# Fitting a nanobody to an S9 peptidase domain

The surface this nanobody covers is a patchwork of helices, strands and loops, with positively charged side chains set among hydrophobic ones. It belongs to a peptidase S9 prolyl oligopeptidase catalytic domain-containing protein from a Gammaproteobacteria bacterium. Nothing here has been made or measured: structures and outcomes alike are computed.

Target: MIVVSAANSGNDANVLDRREPLAVLAAHNVLQRYRIDPSRVYVGGFSGGSRVALRLALGYPDLFHAALLNAGSDPIGDAQIPLPPVPLFHQFQESTRLVYLTGKNDNEHLDQDARSRRSMQDWCVFDVAIKTMPWIGHEAADPTEFDRALTALTGDRREADKLGGCRAHIETQLAAQLREVEDLIANNKSEQARAALSKIDARYGGLAAPRSIELAEKIDPADAGRRARRD

Starting nanobody: QVQLQESGGGLVQAGGSLRLSCAASGSTVSKNYVTWYRQAPGKQREWVATMLPDGLTDYASSVEGRFTLSRDNAKNTVYLQMNSLKPEDTAVYYCNLKEGSKEYWGQGTQVTVSS

Computed backbone of the complex, before any changes:
């Protein structure tokens, strides 16, 4: 097992996208230098680093196949962590495992985890496990609890018979909302179309792409002006 | 006045099975953390298994694969199904309910596994 931590990824380096690029570059460099099973690349962190790990697992499901979330997590979708485009999100739902690892006495981060796990259910992410640390608060896992969590990361994938139906329902709702925006545009209701599209982007993120981007261009004043010159 | 009532303990031969129950009143098992602990004479209390409000479970390595948590929300009761029992499982088993930062304990139920 190779453990990699990117240089200059501390709190000062920190939250505004630097930690994500550095982690991706570190994983890429290790994969080029060593014989690594690409299906057994995982990401993890503690507290703030755990929230970064969740973002990496969601954004790069073709690189990271599980996340170890030690005392830090966030909801996905609904203007929290933006969802990736459909092909990547499908891969996340189908092949990524999330393991939550938070001390029993760490109420704040247990509450964060509960909200995060509810968002996973809402977005048809079912391969979710918890590992209990019964005696501690807000602390990094000790070696025994870390080993239990690593075993959970590498275990057999849990099948979710309900994934297909759950996913189809979400995608049908999105398609209907996008058609509503199309109708508003066709009826010259640009302000209503903009408001409706803003709600779609906030809820669905990249799942609405590329169609939401195309519709935004049709509503954009510069694009509306270009369309008016054609007419 | 949260109260927890454990039941289902007893004497069983090695390889046998028991089902423990933790019936709660004054609080709701499906909204709180419910944990089983056990304590053998002269030993420290040991974590056994935890059920989260959303129904996710976790088990100590010593019992994983043999013990299973379940819940009946209508009866406000959490169960611990104990299979393939070993003499080292002999202990008093305690139910714990955690409501925020408040914890509540039952009286315990004795489990004795003979060889």
């Amino acid at each position: 097992m190779i453990v990699v931590s990117a240089a200059n990824s501390g709190n000062d380096a920190n939250v505004l996208d630097r930690r994500e690029p550095l982690a991706v570059l570190a994983a890429h460099n290790v994969l080029q230098r060593y014989r690594i099973d690409p299906s057994r690349v995982y990401v993890g962190g503690f507290s703030g680093g755990s929230r970064v790990a969740l973002r990496l697992a969601l954004g790069y499901p073709d690189l990271f196949h599980a996340a170890l979330l030690n005392a830090g997590s966030d909801p996905i979708g609904d203007a929290q962590i933006p969802l990736p485009p459909v092909p990547l999100f499908h891969q996340f739902q189908e092949s990524t495992r999330l393991v939550y690892l938070t001390g029993k006495n760490d109420n704040e981060h247990l509450d964060q985890d509960a909200r995060s796990r509810r968002s996973m259910q809402d977005w048809c992410v079912f391969d979710v496990a918890i590992k209990t640390m019964p005696w501690i608060g807000h602390e990094a896992a000790d070696p025994t609890e870390f080993d239990r969590a690593l075993t959970a990361l590498t275990g057999d994938r849990r099948e979710a018979d309900k994934l297909g139906g759950c996913r189809a329902h979400i995608e049908t709702q999105l398609a209907a909302q996008l058609r509503e925006v199309e109708d508003l545009i066709a009826n010259n209701k640009s302000e209503q179309a903009r408001a409706a599209l803003s709600k779609i982007d906030a809820r669905y993120g990249g799942l609405a792409a590329p169609r939401s981007i195309e519709l935004a261009e049709k509503i954009d004043p510069a694009d509306a002006g270009r369309r008016a010159r054609r007419d | 006045q949260v109260q927890l009532q454990e039941s289902g303990g007893g004497l069983v031969q090695a390889g046998g099975s028991l089902r423990l129950s933790c019936a709660a009143s004054g609080s709701t098992v499906s909204k709180n953390y419910v944990t089983w602990y056990r304590q053998a004479p002269g030993k420290q209390r040991e974590w056994v298994a935890t059920m989260l409000p959303d129904g996710l479970t976790d088990y100590a390595s010593s019992v994983e694969g043999r013990f299973t948590l379940s819940r009946d929300n209508a009866k406000n009761t959490v169960y611990l199904q104990m299979n393939s029992l070993k003499p080292e499982d002999t202990a008093v088993y305690y139910c714990n309910l955690k409501e925020g930062s408040k914890e509540y304990w039952g009286q315990g139920t004795q489990v004795t596994v003979s060889s």

On the target, Lys104, Asn107 and Leu110 face the nanobody's CDR1 and CDR3 loops. Arg117, Ile130, Lys131, Thr132 and Arg148 face CDR2, while Pro134 and Trp135 meet the framework. Numbering runs sequentially along each chain, with no antibody scheme; residues named here from 104 upward are the target's, and the rest are the nanobody's.

Each round changes the reference, the best design so far, which begins as the starting sequence.

## Round 1: L52R

Q: Does L52R weaken or strengthen predicted binding?

A: It weakens it sharply. Leu52 in CDR2 rests against the target's Ile130, whereas the arginine variant has no reliable pose. A positive charge probably suits neither that hydrophobic contact nor nearby Arg117. Leucine stays.

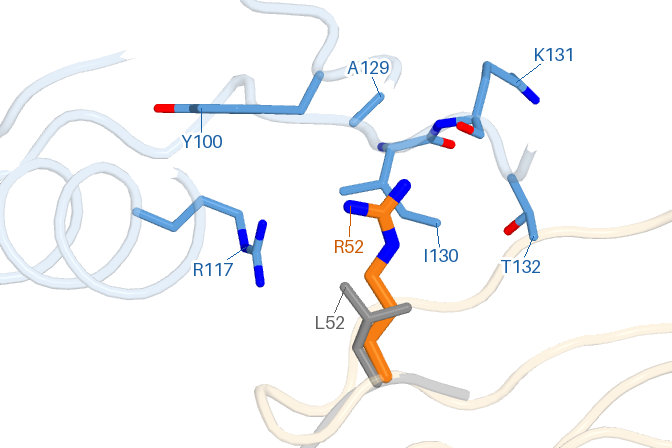
L52R overlaid on the earlier pose near Arg117 and Ile130, with the old side chain gray, the new one orange and target residues blue. Here and below, any dashes link polar atoms that lie close in one sampled model; the description keeps to bonds found in a majority of the models.

## Round 2: T28D

Q: How is modelled binding affected by T28D?

A: It isn't, really. Neither threonine nor aspartate at this CDR1 position keeps a lasting contact with the target, so the added charge apparently has no partner. The reference keeps Thr28.

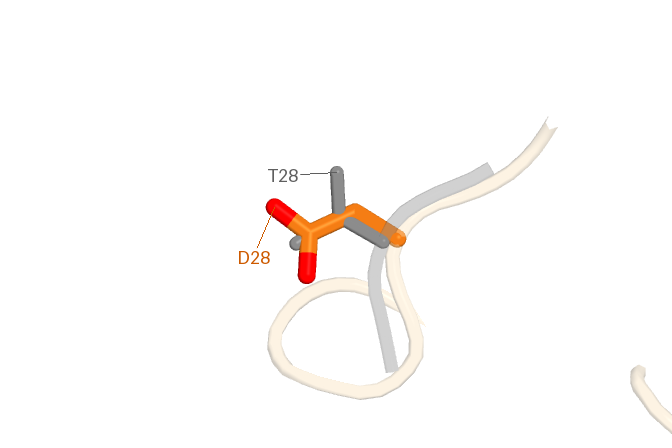
T28D, with no target residue near enough to draw.

## Round 3: L56G/N96H

Q: Is L56G/N96H predicted to be beneficial, detrimental or neutral?

A: Highly detrimental. In the reference, Leu56 in CDR2 leans on Ile130 and Asn96 in CDR3 hydrogen-bonds to Lys104. The variant cannot be placed with confidence and is dropped. Glycine removes hydrophobic surface and histidine may crowd the lysine; either could be responsible.

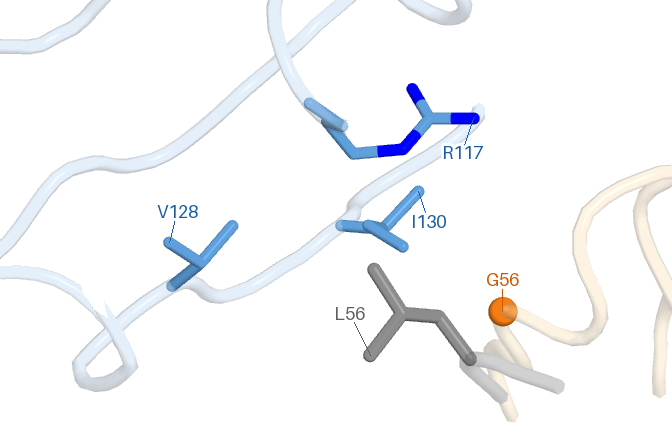
L56G beside target residues Arg117, Val128 and Ile130.

## Round 4: D58Q/E103D

Q: Is D58Q/E103D expected to bind more tightly or loosely than the reference?

A: Far more loosely. Asp58 in CDR2 forms salt bridges with Lys131 and Arg148, hydrogen-bonds to Thr132's side chain and backbone, and touches Ile130. Glu103 in CDR3 pairs with Lys104. Neutralizing one acid and shortening the other may undermine both sites, and no dependable pose emerges. Neither change is kept.

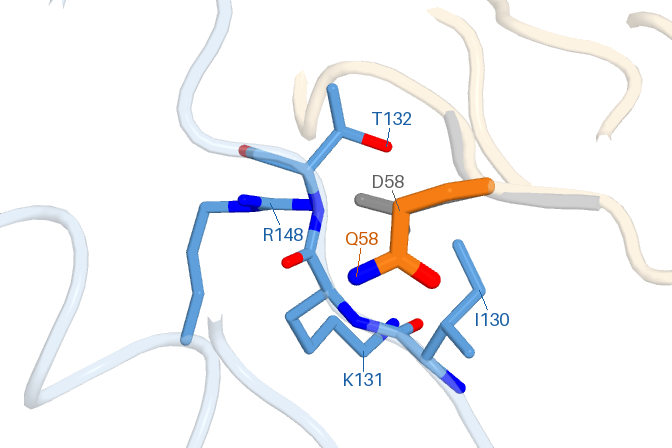
D58Q on the earlier pose, among Ile130, Lys131, Thr132 and Arg148.

## Round 5: D54F/E103S

Q: In which direction does D54F/E103S push computed binding?

A: Steeply downward. The changes remove the acids that form salt bridges from Asp54 in CDR2 to Arg117 and from Glu103 to Lys104. Lost charge pairing plausibly explains the uncertain pose, though the two effects cannot be separated. Both acids stay.

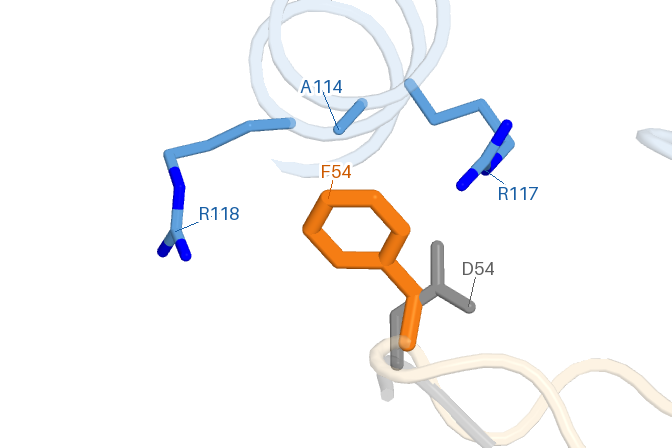
D54F on the earlier pose, near Ala114, Arg117 and Arg118.

## Round 6: Y33W/Y59W/N96S

Q: Is Y33W/Y59W/N96S predicted to strengthen or weaken binding?

A: To strengthen it, and this becomes the reference. In CDR1, Tyr33 touches Leu110, while the broader Trp33 also reaches Lys104. Position 59 in CDR2 keeps its backbone hydrogen bond to Arg148. Ser96 only grazes Lys104, giving up asparagine's hydrogen bond, but Thr35 now supplies one. Thr50 also gains packing and a hydrogen bond with Thr132. No single change can be credited.

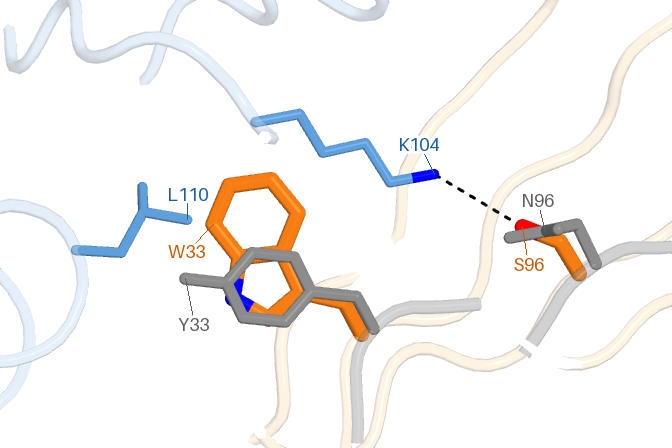
Y33W and N96S beside Lys104 and Leu110.

## Round 7: T50Q/K98L/S101T

Q: Does T50Q/K98L/S101T weaken or strengthen modelled binding?

A: It weakens it greatly. Thr50 in CDR2 fits against Thr132; in CDR3, Lys98 lies along Lys104 and hydrogen-bonds to Asn107, which Ser101 just brushes. Glutamine may be too long, and leucine cannot make that bond. The variant has no trustworthy pose and is set aside.

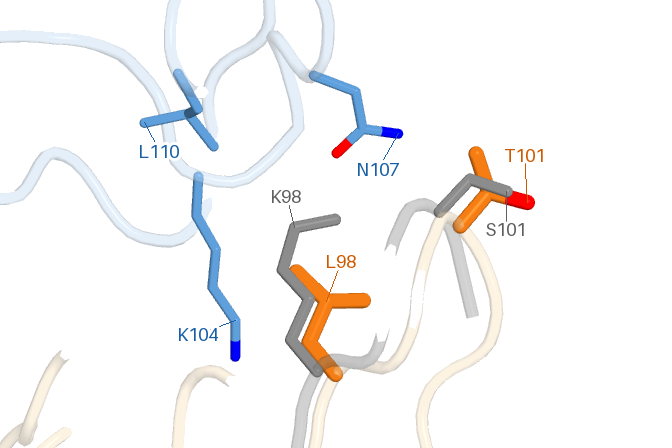
K98L and S101T near Lys104, Asn107 and Leu110.

## Round 8: W33R/K98R

Q: How does W33R/K98R affect predicted binding?

A: Very negatively. Trp33 covers Leu110 and Lys104, with Lys98 engaging Lys104 and Asn107. With arginines there, the pose is unresolved, perhaps because a hydrophobic ring is lost and positive charge builds up beside the target's lysine. The reference stands.

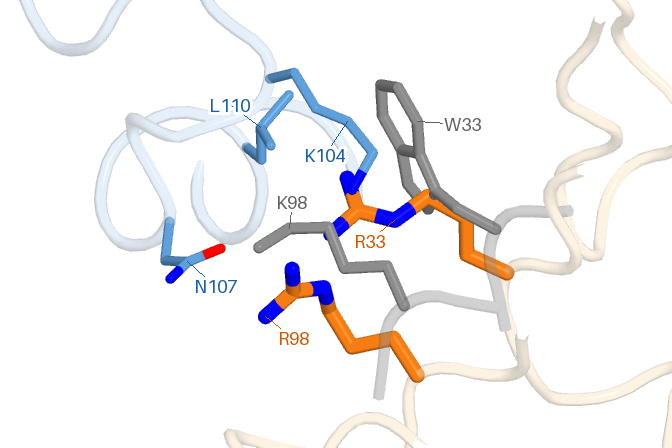
W33R and K98R near Lys104, Asn107 and Leu110.

## Round 9: L52F/D58F

Q: Which label fits the prediction for L52F/D58F: beneficial, detrimental or neutral?

A: Strongly detrimental. Phe52 may be too bulky for leucine's place against Ile130, and Phe58 cannot reproduce aspartate's salt bridges or hydrogen bonds. No convincing pose is found, and both are discarded.

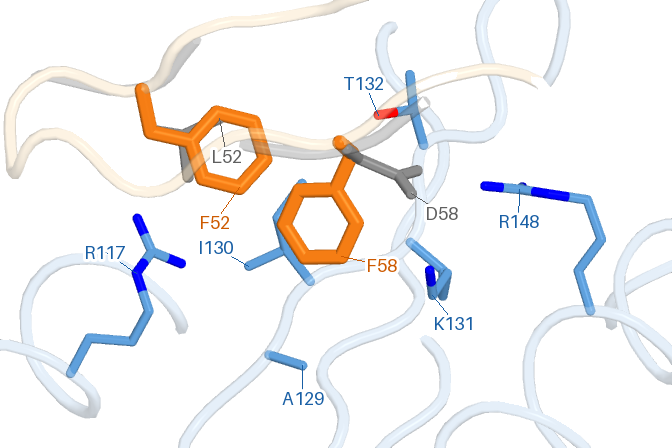
L52F and D58F on the earlier pose, near Ile130, Lys131, Thr132 and Arg148.

## Round 10: D58A

Q: Is D58A a tighter or looser predicted binder than the reference?

A: Much looser. Removing only the carboxylate that links Lys131, Thr132 and Arg148 is enough to leave the pose uncertain. Alanine adds no bulk, so the missing polar interactions are the likely cause. Asp58 stays.

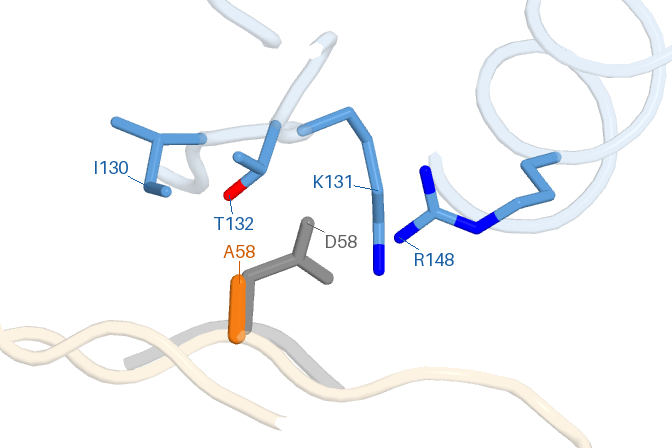
D58A on the earlier pose, facing Lys131, Thr132 and Arg148.

## Round 11: D58N/S96N

Q: Which way does D58N/S96N move expected binding?

A: Far downward, with no reliable pose. Asn96 replaces a serine that scarcely meets Lys104 and is tolerated in the starting design, so suspicion falls on Asn58. It keeps aspartate's shape but lacks the charge to pair with Lys131 and Arg148. Neither is retained.

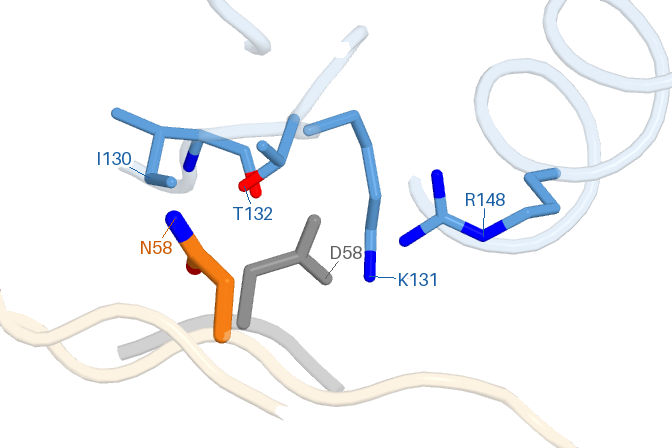
D58N on the earlier pose, beside Lys131, Thr132 and Arg148.

## Round 12: L52I

Q: Is L52I predicted to strengthen or weaken binding?

A: To strengthen it. Isoleucine keeps leucine's contact with Ile130, and nearby Leu56 now also reaches the target's Val128. Branching closer to the backbone may settle CDR2 more snugly on this hydrophobic strand. Ile52 joins the reference.

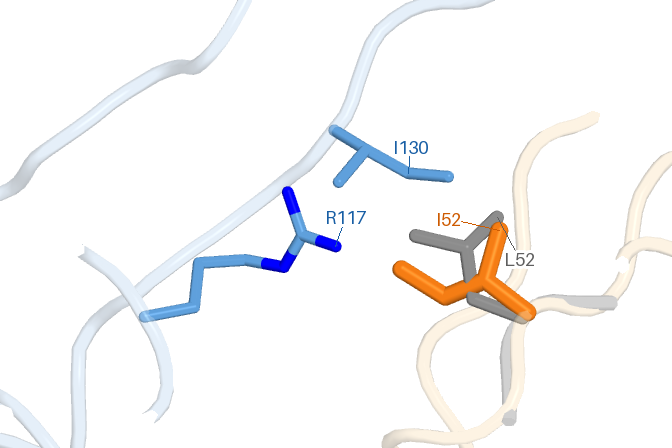
L52I next to Arg117 and Ile130.

## Round 13: W33Y/I52M

Q: Does W33Y/I52M weaken or strengthen computed binding?

A: It weakens it substantially. Tyr33 retains Leu110 but not Lys104, and Met52 still touches Ile130. Although Lys98 gains a hydrogen bond to Lys104's backbone, Thr50 loses Thr132 and Leu56 loses Val128. CDR2 seems less well seated, through either change or both. Trp33 and Ile52 stay.

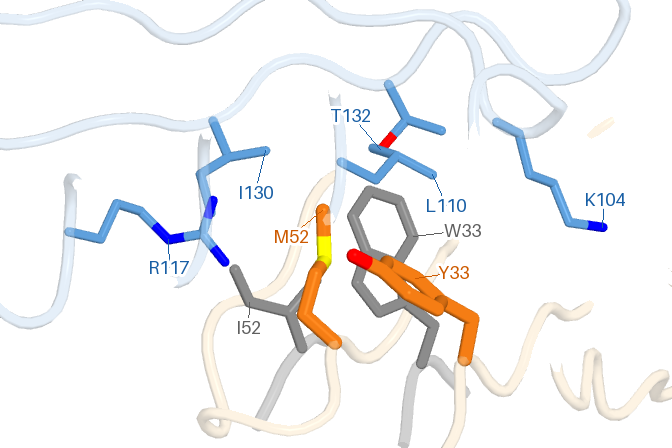
W33Y and I52M with Lys104, Leu110, Ile130 and Thr132.

## Round 14: D58T/E103D

Q: How is predicted binding affected by D58T/E103D?

A: Very badly. Threonine can hydrogen-bond but cannot replace Asp58's salt bridges, and Asp103 has less reach toward Lys104 than glutamate. Losing Asp58 could alone account for the undetermined pose, so this says little about position 103. The reference holds.

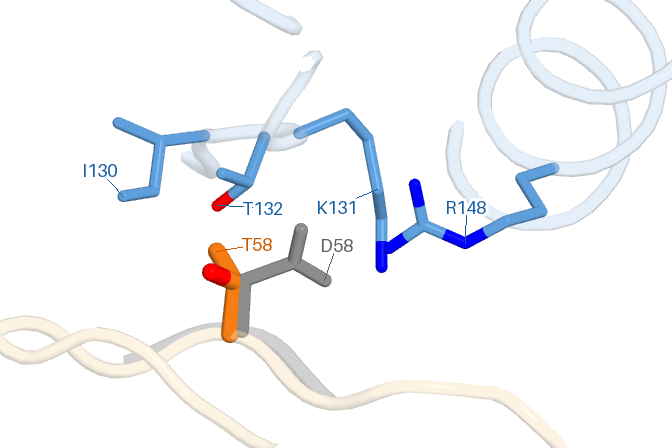
D58T on the earlier pose, near Lys131, Thr132 and Arg148.

## Round 15: D54G/D58S

Q: Is the modelled effect of D54G/D58S beneficial, detrimental or neutral?

A: Severely detrimental. CDR2 gives up the acids that pair with Arg117, Lys131 and Arg148, which probably explains why no firm pose remains. Both aspartates are kept.

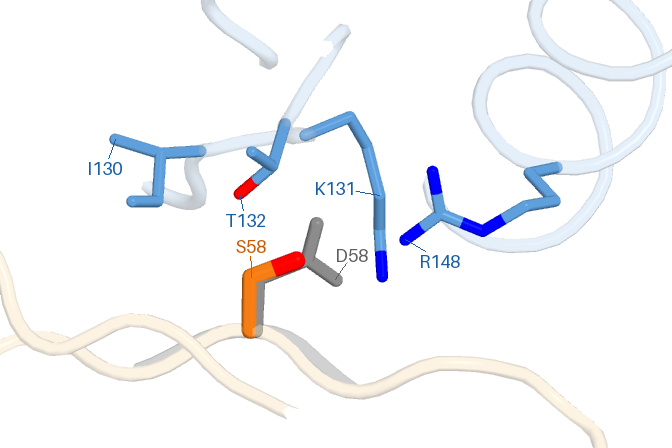
D58S on the earlier pose, by Lys131, Thr132 and Arg148.

## Round 16: K98V

Q: Should K98V, by prediction, bind more tightly or loosely than the reference?

A: More loosely. Lysine packs along Lys104 and hydrogen-bonds to Asn107; valine hardly reaches the former and cannot bond to the latter. Thr35's hydrogen bond to Lys104 also disappears. Length and a polar tip seem useful here, so Lys98 stays.

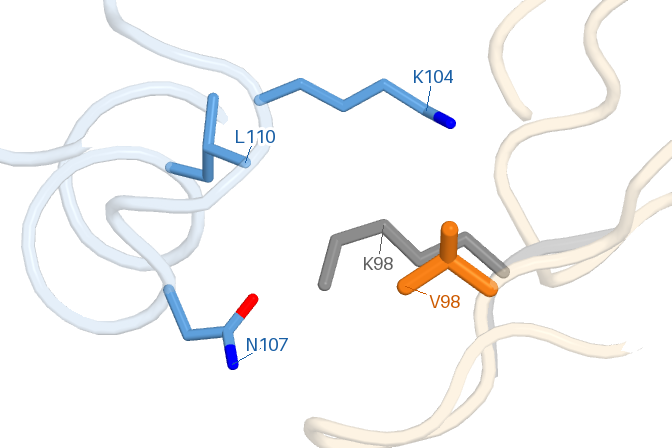
K98V near Lys104, Asn107 and Leu110.

## Round 17: T35L/W59Y

Q: In which direction does T35L/W59Y push predicted binding?

A: Upward, and both changes are kept. Leu35 in CDR1 trades threonine's hydrogen bond for packing against Lys104, plausibly along its hydrocarbon stem. The restored Tyr59 keeps the backbone bond to Arg148. Lys104 also loses its contact with Trp33 and its hydrogen bond with framework Tyr37, so contacts do not fully explain the gain, and neither change is isolated.

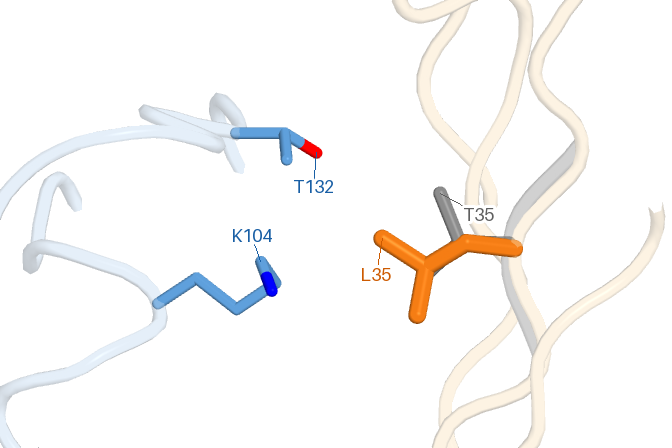
T35L beside Lys104 and Thr132.

## What this target wants

The best design carries Y33W/T35L/L52I/N96S. It has a confidently modelled interface and is predicted to bind far better than the start.

Final nanobody: QVQLQESGGGLVQAGGSLRLSCAASGSTVSKNWVLWYRQAPGKQREWVATMIPDGLTDYASSVEGRFTLSRDNAKNTVYLQMNSLKPEDTAVYYCSLKEGSKEYWGQGTQVTVSS

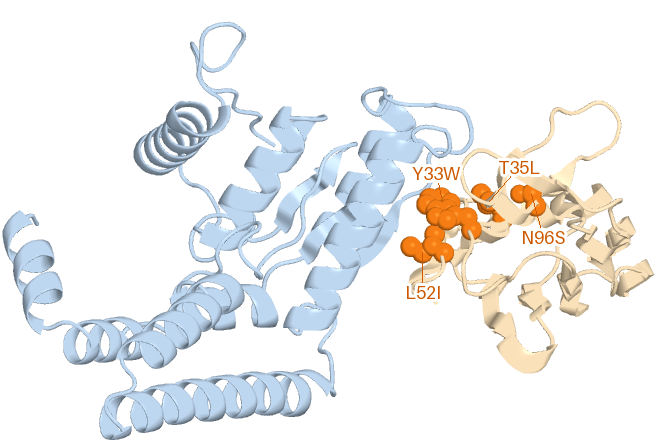
The final complex, with the target pale blue, the nanobody pale orange and side chains that differ from the start as orange spheres.

The predictions favor acids opposite the target's positive charges. Asp58, between Lys131 and Arg148, has the clearest support. Asp54 facing Arg117 and Glu103 facing Lys104 also look worth keeping, though neither is changed alone.

They also favor close hydrophobic packing: Ile52 and Leu56 on the strand bearing Val128 and Ile130, Trp33 on Leu110, and Leu35 on Lys104. Thr50 offers Thr132 a small polar partner, and Lys98 has the reach for Asn107. Framework Tyr37 and Trp47, never varied, cover Trp135 and Pro134, while position 59 contributes through its backbone.

What they disfavor is removing the charge at 58, putting arginine at 52, or shortening Lys98 to valine.